Engineer: This antibody Fv is designed against a CdiI immunity protein domain-containing protein from an unclassified Pseudomonas.

Target: MLLADECLKRFVLWLVSLPFLSAEVLEDSLQDLGGMDGIIENSYYISAYESLGRALVQENSFQSILEFFRVFKLELSVCPEHLYYFVESIVDWSLARGDQLEELISVAPENYKIFLHRRFSPR

Starting design: VH: QVQLQESGPGLVKPSETLSLTCTVSGGTVRKGIWSWIRQPPGKGLEWIGYITLRGITDYNPSLRSRVTISVDTSKNQFSLKLSSVTAADTAVYYCARLEVILGTLAPVLDIWGQGTMVTVSS VL: DIQMTQSPSSLSASVGDRVTITCQASQDIYTYLNWYQQKPGKAPKLLIYDASSLQTGVPSRFSGSGSGTDFTFTISSLQPEDIATYYCQQTLKWPTTFGLGTKVDIK

Predicted starting complex, target first:
């Protein structure tokens, strides 16, 4: 398992390397938290992952978000639990702009589907 | 296929700034993580640092105070500056693409330039 | 920084021999280890990543194994074109660091 600071650094690097994602806002999204150094010094990891999820949705179409979920296969054993906040933020902001919840959950990684059903299903 | 080519002066005087450029062809510097690595003659490899398009950098702590990596999108290039050089900075300098492997977040250096020798001498 | 210790520093073997190189990390790096080949006068070339995964286009005679602190790189049947120096690289922590290399020659 990677330490929280290593995981965040590499996760940002991985996200900005994906050829089908628009990542301009994504790289800037952490500056309000003091950038990478400020996040690490203050342990703002939850807020950082939430900001990344928001920026991903802000900059990308629903089709790109669906494609992202199809390729997002990162195991939780690699990183701390903070990745749940990233996934939850994507769903929150996708819903806020009117995206189809059921389609989004249907393509989500298996290790997140139960979490998302519990959190976002109205029943 | 993406290809990388280093360029710059082969001789630099002590206390001056080493300046190298890596030209990206067959792809765009706008997509990728771009790295510099050096290898002193007959010795092993030392990672210098990387940069993304939007200026996310990380540098080897051993060099951090002297190194700057930058990107020029109009020329499809990225560059290395190493200030206050000494004979210890004599090495072959490589540019390389850093890729983060999906699923493990493991970084690799999957594409390298041919290298350019830089000698620091009076 | 994580130190990487390669053994041996050099070796000579005959064509067709099985060649084994080891790499030891100063702390647990799980499987965050790569292997590179550097032929004389050339840039390094990625052969293996994540301890055991073969890079696309790399011959199957090359393999890697291990986890934790002890890693092994193997050439199952040495070929003349395998004359090179081989480096391991840990990628668990920045700065990423390399072993000092193992020079492989033909007898």
């Amino acid at each position: 398992m990677l330490l929280a600071d290593e995981c965040l650094k590499r996760f940002v690097l991985w996200l900005v390397s994906l050829p089908f994602l628009s990542a301009e806002v994504l790289e800037d999204s952490l500056q309000d938290l003091g950038g990478m150094d400020g996040i690490i010094e203050n342990s703002y990891y939850i807020s950082a992952y939430e900001s990344l999820g928001r920026a991903l949705v802000q900059e990308n179409s629903f089709q790109s978000i669906l494609e992202f979920f199809r390729v997002f296969k990162l195991e939780l054993s690699v990183c701390p639990e903070h990745l749940y906040y990233f996934v939850e933020s994507i769903v929150d902001w996708s819903l806020a702009r009117g995206d189809q919840l059921e389609e989004l959950i249907s393509v989500a990684p298996e290790n997140y589907k139960i979490f998302l059903h519990r959190r976002f299903s109205p029943r | 296929q993406v290809q990388l080519q280093e360029s710059g002066p082969g001789l630099v005087k002590p206390s001056e700034t080493l300046s190298l450029t890596c030209t990206v062809s067959g792809g765009t510097v706008r997509k990728g993580i771009w790295s510099w690595i050096r290898q002193p003659p007959g010795k092993g490899l030392e990672w210098i640092g990387y940069i993304t398009l939007r200026g996310i950098t990380d540098y080897n702590p051993s060099l951090r105070s002297r190194v700057t990596i930058s990107v020029d999108t109009s020329k499809n290039q990225f560059s290395l500056k190493l200030s206050s050089v000494t004979a210890a900075d004599t090495a072959v300098y490589y540019c390389a693409r850093l890729e983060v492997i999906l699923g493990t977040l493991a970084p690799v250096l999957d594409i390298w330039g041919q290298g350019t020798m830089v000698t620091v001498s009076s | 920084d994580i130190q990487m210790t390669q053994s041996p520093s050099s070796l000579s073997a005959s064509v067709g021999d099985r060649v084994t190189i080891t790499c030891q990390a100063s702390q647990d790096i799980y499987t965050y280890l790569n292997w590179y080949q550097q032929k004389p006068g050339k840039a390094p070339k990625l052969l293996i990543y994540d301890a055991s995964s073969l890079q696309t286009g790399v011959p199957s005679r090359f393999s890697g194994s291990g986890s934790g602190t002890d890693f092994t790189f193997t050439i199952s049947s040495l070929q003349p074109e395998d004359i090179a120096t081989y480096y391991c690289q840990q990628t668990l922590k920045w700065p990423t660091t390399f072993g000092l290399g193992t020079k492989v020659d033909i007898k």

How does it sit?

Analyst: I number each chain sequentially and mark binder residues VH or VL; unmarked residues are the target's. VH Ile33, Tyr50 and Val100 gather around helical Leu13, while CDR-H2 faces acidic Glu24, Glu27 and Asp28. VL Tyr32 touches Leu2, and the CDR-L3 backbone hydrogen-bonds to Arg10. Every structure and binding effect here comes from computation, not experiment.

Engineer: The first round pairs VH p.Gly55Ser with VL p.Lys93Ile. The glycine has no steady contact, and the lysine grazes Glu6 and Arg10. Is predicted binding stronger or weaker?

Analyst: Stronger, and this becomes the incumbent. VH Ser55 makes a backbone hydrogen bond to Glu27, and VL Ile93 packs on Leu2. Replacing a positive charge near Arg10 with a hydrophobic group plausibly helps, though the swaps share the credit.

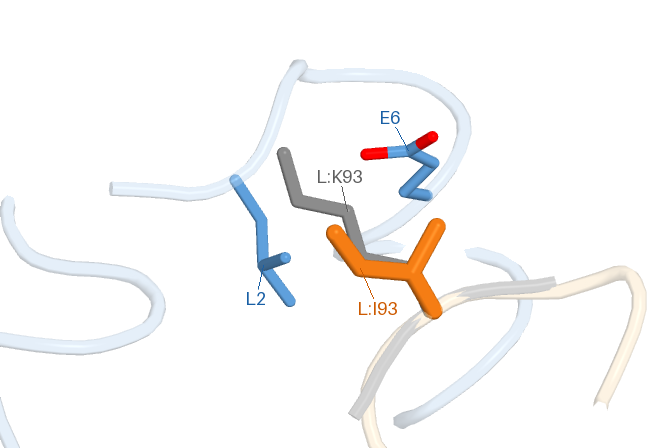
VL p.Lys93Ile beside Leu2 and Glu6, with the old side chain gray, the new one orange and target residues blue. Dashes in these pictures mark polar contacts in a single prediction; the text counts only contacts that most of the models share.

Engineer: VH p.Ser55Gly with VH p.Leu105Ile: good idea or bad? The serine bonds to Glu27, and the leucine rests on Trp14 and Leu74.

Analyst: Bad; predicted affinity drops sharply. No reliable pose emerges, so contacts can't show which swap is responsible.

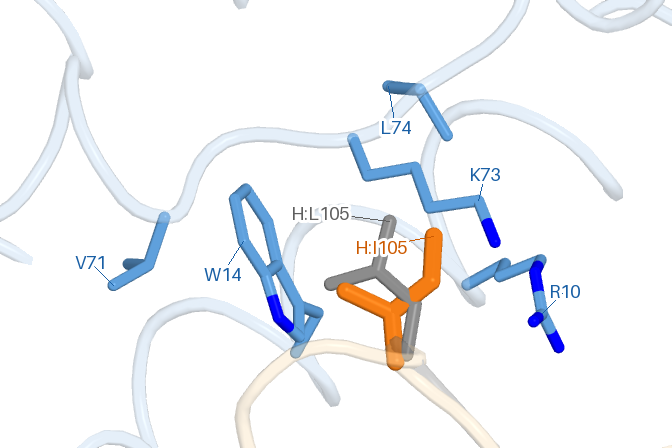
VH p.Leu105Ile near Arg10, Trp14 and Leu74.

Engineer: Gain, loss or no change from VH p.Leu53Ser with VL p.Tyr32His? The leucine lies against Ala23, Glu24 and Glu27, and the tyrosine now lies against Arg10.

Analyst: A large predicted loss, with the placement uncertain. Both replacements are smaller and more polar, so they may give up useful packing.

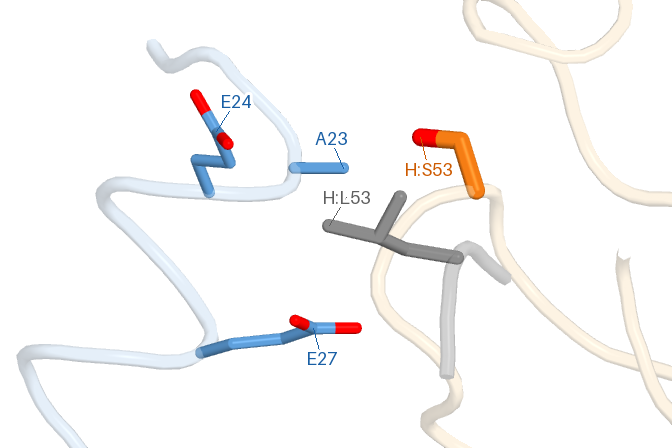
VH p.Leu53Ser laid onto the earlier pose, beside Ala23, Glu24 and Glu27.

Engineer: Would VH p.Leu53Arg with VH p.Ser55Pro compromise the hold? Both old residues touch Glu27, the leucine also reaching Ala23 and Glu24.

Analyst: Yes, severely, by prediction, and the model settles on no trustworthy pose. Arginine looks suited to an acidic patch, but it may not fit here, or proline, which is rigid and lacks a backbone NH, may disrupt the loop.

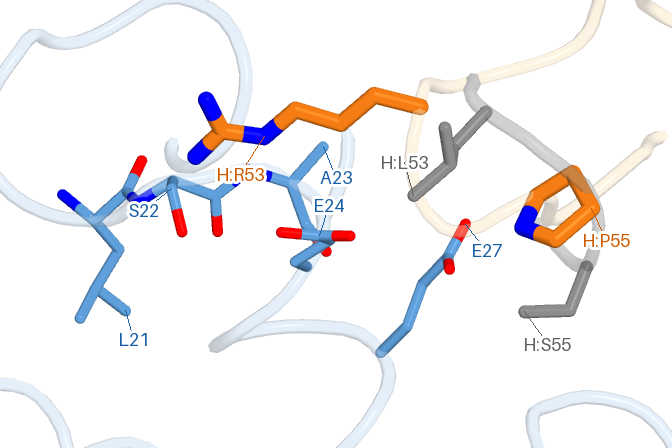
VH p.Leu53Arg and p.Ser55Pro laid onto the earlier pose, near Ala23, Glu24 and Glu27.

Engineer: Predict the consequence of VH p.Tyr50Leu with VH p.Leu105Ile. The tyrosine covers Leu13, and the leucine meets Trp14 and Leu74.

Analyst: Probably weaker engagement. VH Leu50 still touches Leu13. VH Ile105 keeps the old partners, adding Leu76 and a backbone hydrogen bond to Arg10. However, VL Leu92 loses Leu2 and VL Trp94 loses Leu13, which suggests that the altered shapes unsettle neighboring packing.

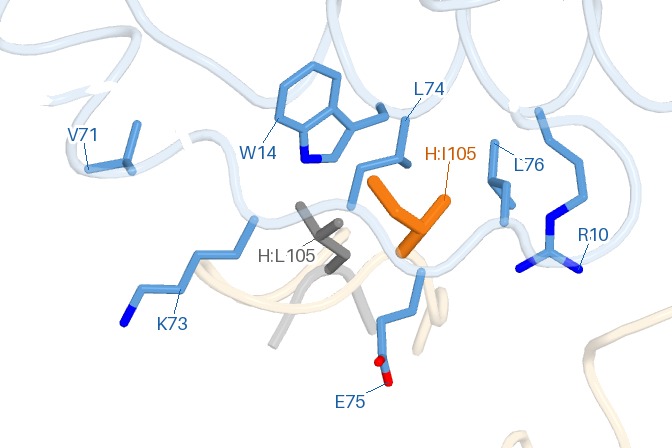
VH p.Leu105Ile among Arg10, Trp14, Leu74 and Leu76.

Engineer: Does VH p.Thr52Phe with VL p.Tyr32Lys raise, lower or preserve binding? The threonine sits on Val16, the tyrosine on Arg10.

Analyst: It lowers predicted binding greatly. VH Phe52 spreads over Val12, Leu13 and Val16, but VL Lys32 only brushes Leu76, and VL Tyr30 loses Val78. Trading a ring against Arg10 for a like charge is a plausible cause, though the phenylalanine may also be too bulky.

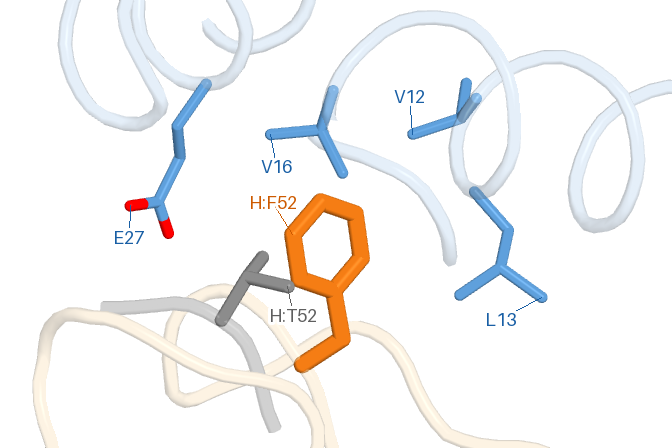
VH p.Thr52Phe beside Val12, Leu13 and Val16.

Engineer: VL Tyr32 packs against Arg10, and VL Leu92 against Leu2. Should VL p.Tyr32Ser with VL p.Leu92Gly strengthen or weaken binding?

Analyst: They are predicted to weaken it greatly, leaving no dependable pose. Stripping both large side chains probably removes much of VL's support on this side.

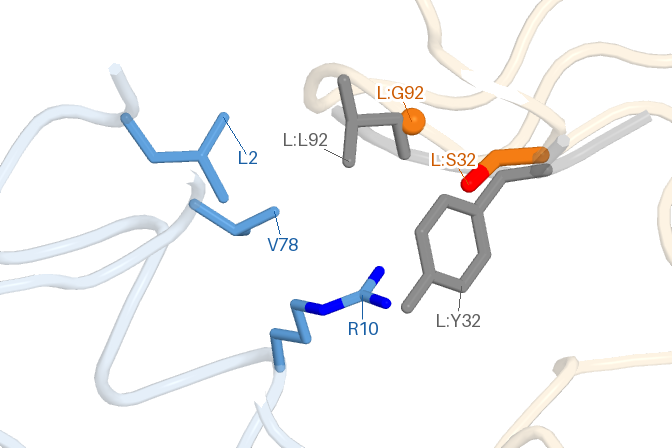
VL p.Tyr32Ser and p.Leu92Gly laid onto the earlier pose, near Leu2, Arg10 and Val78.

Engineer: Good idea or bad: VH p.Val100Asp with VL p.Ile93Asn? The valine touches Leu13, Trp14 and Ser17, with a backbone hydrogen bond to Ser17. The isoleucine contacts Leu2.

Analyst: Bad; predicted binding falls. VH Asp100 keeps only Trp14, VL Asn93 skims Leu2 and Arg10, and VL Leu92 slips off Leu2. These hydrophobic surfaces probably offer polar groups little in return for shedding water.

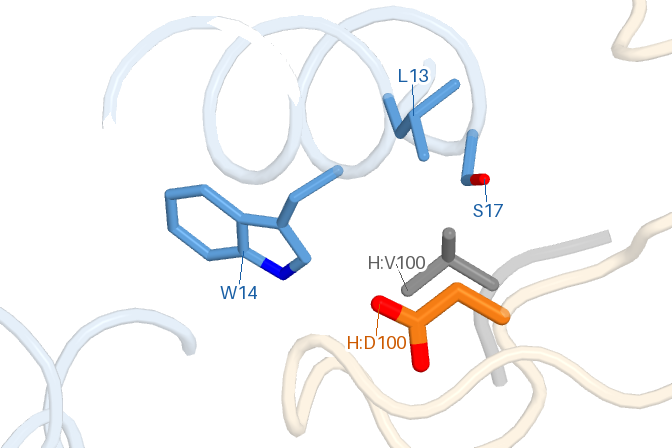
VH p.Val100Asp beside Leu13, Trp14 and Ser17.

Engineer: VH Arg30 forms a salt bridge with Glu24, and VL Leu92 leans on Leu2. Gain, loss or no change from VH p.Arg30Gly with VL p.Leu92Glu?

Analyst: A heavy predicted loss, without a credible pose. One swap removes a charge pair and the other puts charge against a leucine; either could be costly.

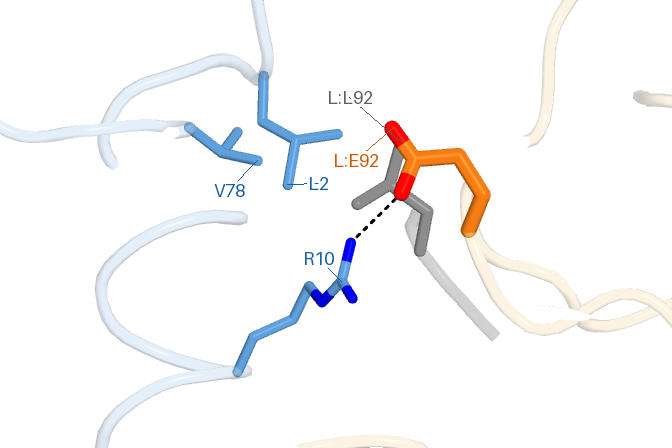
VL p.Leu92Glu near Leu2, Arg10 and Val78.

Engineer: Would VH p.Thr52Leu with VL p.Ile93Leu compromise the hold? The old residues pack on Val16 and Leu2, respectively.

Analyst: Unlikely; the predicted hold stays about the same, and the incumbent remains. VH Leu52 lightly touches Val12, Leu13 and Val16, while VL Leu93 keeps Leu2. Both sites seem to tolerate leucine, unless opposing effects cancel.

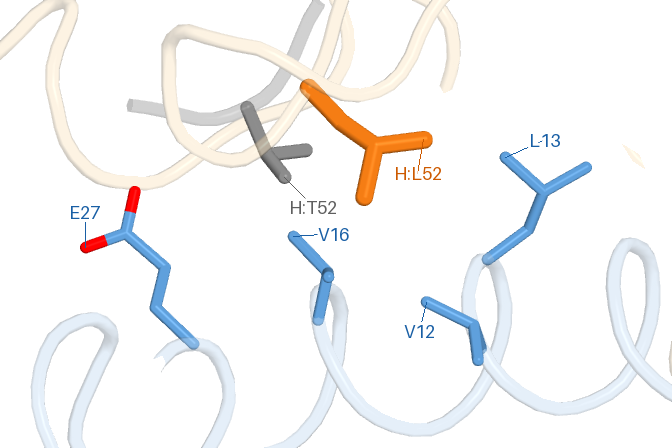
VH p.Thr52Leu near Val12, Leu13 and Val16.

Engineer: Predict the consequence of VH p.Thr52Leu with VH p.Gly103Ser. The threonine contacts Val16, and the glycine just reaches Lys73.

Analyst: Probably stronger engagement, and both swaps enter the incumbent. VH Leu52 packs on Val16, VH Ser103 has no lasting contact, and VH Val100 loses its bond to Ser17. Those contacts don't explain the gain. Serine might restrain CDR-H3, but the previous round also changed VL, so it doesn't isolate that effect.

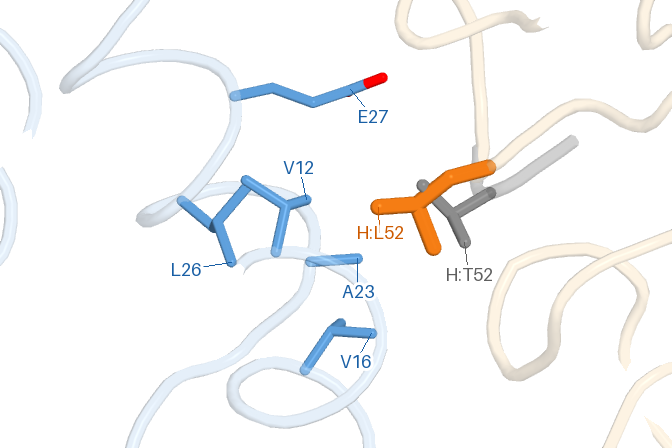
VH p.Thr52Leu near Val12, Val16 and Leu26.

Engineer: Does VH p.Ser55Arg with VL p.Tyr30Leu raise, lower or preserve binding? The serine hydrogen-bonds to Glu27, and the tyrosine rests on Val78.

Analyst: It roughly preserves predicted binding, so neither is kept. VH Arg55 retains the backbone bond to Glu27, adding a salt bridge with Asp28 and a hydrogen bond to Gln31. VL Leu30 hardly reaches Val78, and VL Ile93 loses its contact with Glu6. Lost packing may offset the new polar contacts.

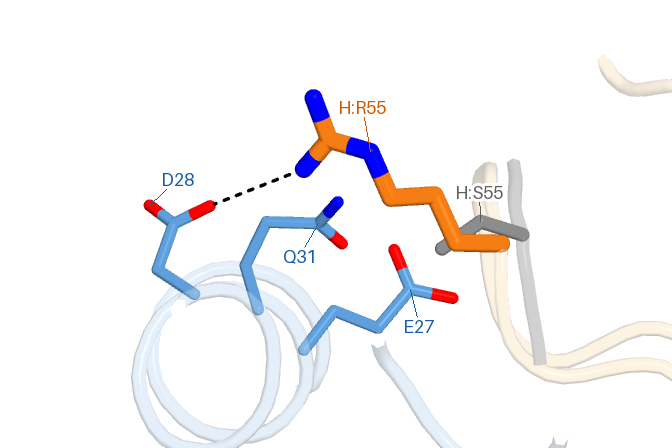
VH p.Ser55Arg beside Glu27, Asp28 and Gln31.

Engineer: Would VH p.Ser55His with VL p.Ile93His strengthen or weaken binding? The serine bonds to Glu27, and the isoleucine touches Leu2 and Glu6.

Analyst: They are predicted to weaken it. VL His93 keeps Leu2 and hydrogen-bonds to Glu6, but VH His55 leaves Glu27 and only grazes Leu30, Gln31 and Gly34. The pose shifts, and new VH bonds form while packing on Ala23, Lys9 and Val78 is lost. Losing the Glu27 anchor may contribute.

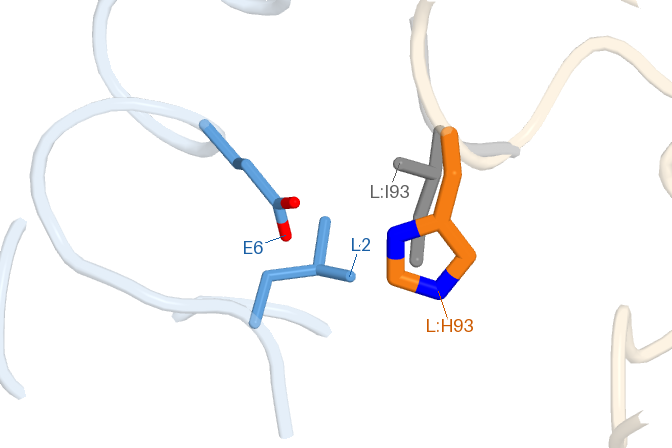
VL p.Ile93His beside Leu2 and Glu6.

Engineer: VH p.Leu53Ile with VH p.Ala106Ser: good idea or bad? The leucine packs along Ala23, Glu24 and Glu27; the alanine has no stable contact.

Analyst: Good; predicted affinity rises, giving a new incumbent. VH Ile53 makes a backbone hydrogen bond to Glu27. VH Ser55 gives up one bond to Glu27 and gains a backbone-to-backbone bond with Met36. Isoleucine's branching may seat CDR-H2 better, though VH Ser106, also without steady contact, could help indirectly.

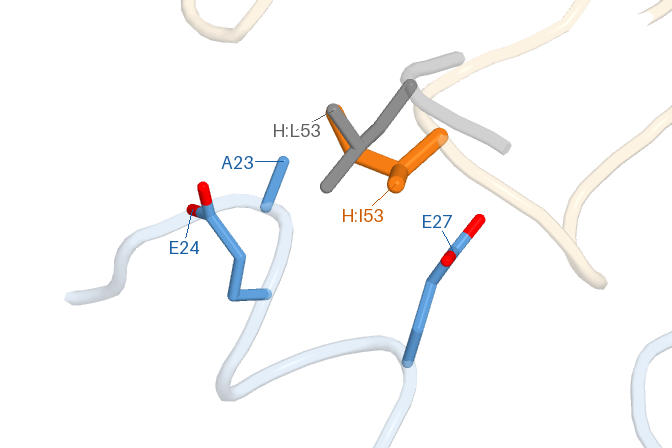
VH p.Leu53Ile beside Ala23, Glu24 and Glu27.

Engineer: Gain, loss or no change from VH p.Asp58Asn with VL p.Thr31Ser? The aspartate packs against Lys9 and forms a salt bridge with it; the threonine has no consistent contact.

Analyst: A predicted loss. VH Asn58 scarcely touches Lys9, and VL Ser31 still has no regular partner. Despite new bonds elsewhere, VH Ile53 and Arg54 lose their backbone bonds to Glu27, and VH Ser55 loses Met36. Removing the charge pair probably loosens CDR-H2, though that swap isn't tested alone.

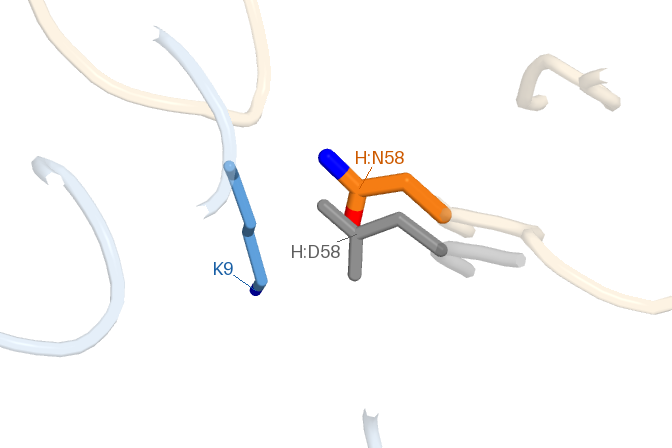
VH p.Asp58Asn beside Lys9.

Engineer: Which design comes out best?

Analyst: The incumbent from round fourteen, carrying VH p.Thr52Leu, p.Leu53Ile, p.Gly55Ser, p.Gly103Ser and p.Ala106Ser, plus VL p.Lys93Ile. It is predicted to bind far better than the start, with a confidently modelled interface.

Final design: VH: QVQLQESGPGLVKPSETLSLTCTVSGGTVRKGIWSWIRQPPGKGLEWIGYILIRSITDYNPSLRSRVTISVDTSKNQFSLKLSSVTAADTAVYYCARLEVILSTLSPVLDIWGQGTMVTVSS VL: DIQMTQSPSSLSASVGDRVTITCQASQDIYTYLNWYQQKPGKAPKLLIYDASSLQTGVPSRFSGSGSGTDFTFTISSLQPEDIATYYCQQTLIWPTTFGLGTKVDIK

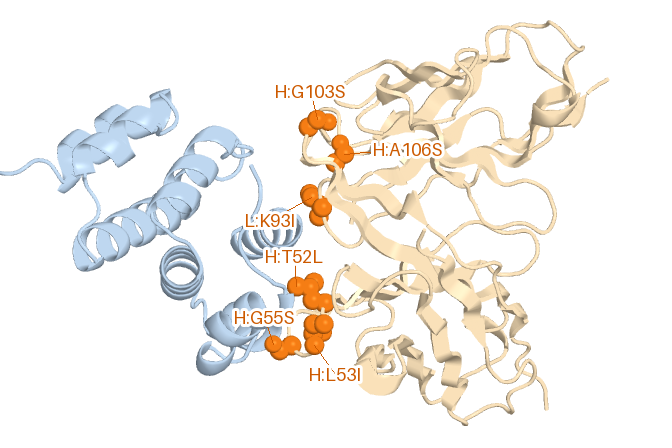
The final complex, with the target pale blue, the binder pale orange and side chains that differ from the start as orange spheres.

Engineer: What does this target want from a binder?

Analyst: The predictions favor hydrophobic cover over Leu13, Trp14 and Val16, supplied by VH Ile33, Tyr50, Leu52, Leu98, Val100 and Leu105, with VL Trp94. Leu2 suits aliphatic side chains at VL 92 and 93. Arg10 takes the ring of VL Tyr32 and backbone bonds from CDR-L3.

Around Glu27, they favor backbone hydrogen bonds from VH 53 through 56, with isoleucine at 53 and serine at 55, where arginine also seems tolerated. Opposite charges complete the interface: VH Arg30 with Glu24, VH Arg54 with Asp28, VH Asp58 with Lys9 and VH Arg64 with Asp37.

They disfavor designs that shrink VL Tyr32 or make it positive, put polar groups on the hydrophobic patches, remove the charge pairs at VH 30 or 58, or place proline or histidine at VH 55 or isoleucine at VH 105. Since every round pairs two swaps, each of these single-position preferences remains an inference.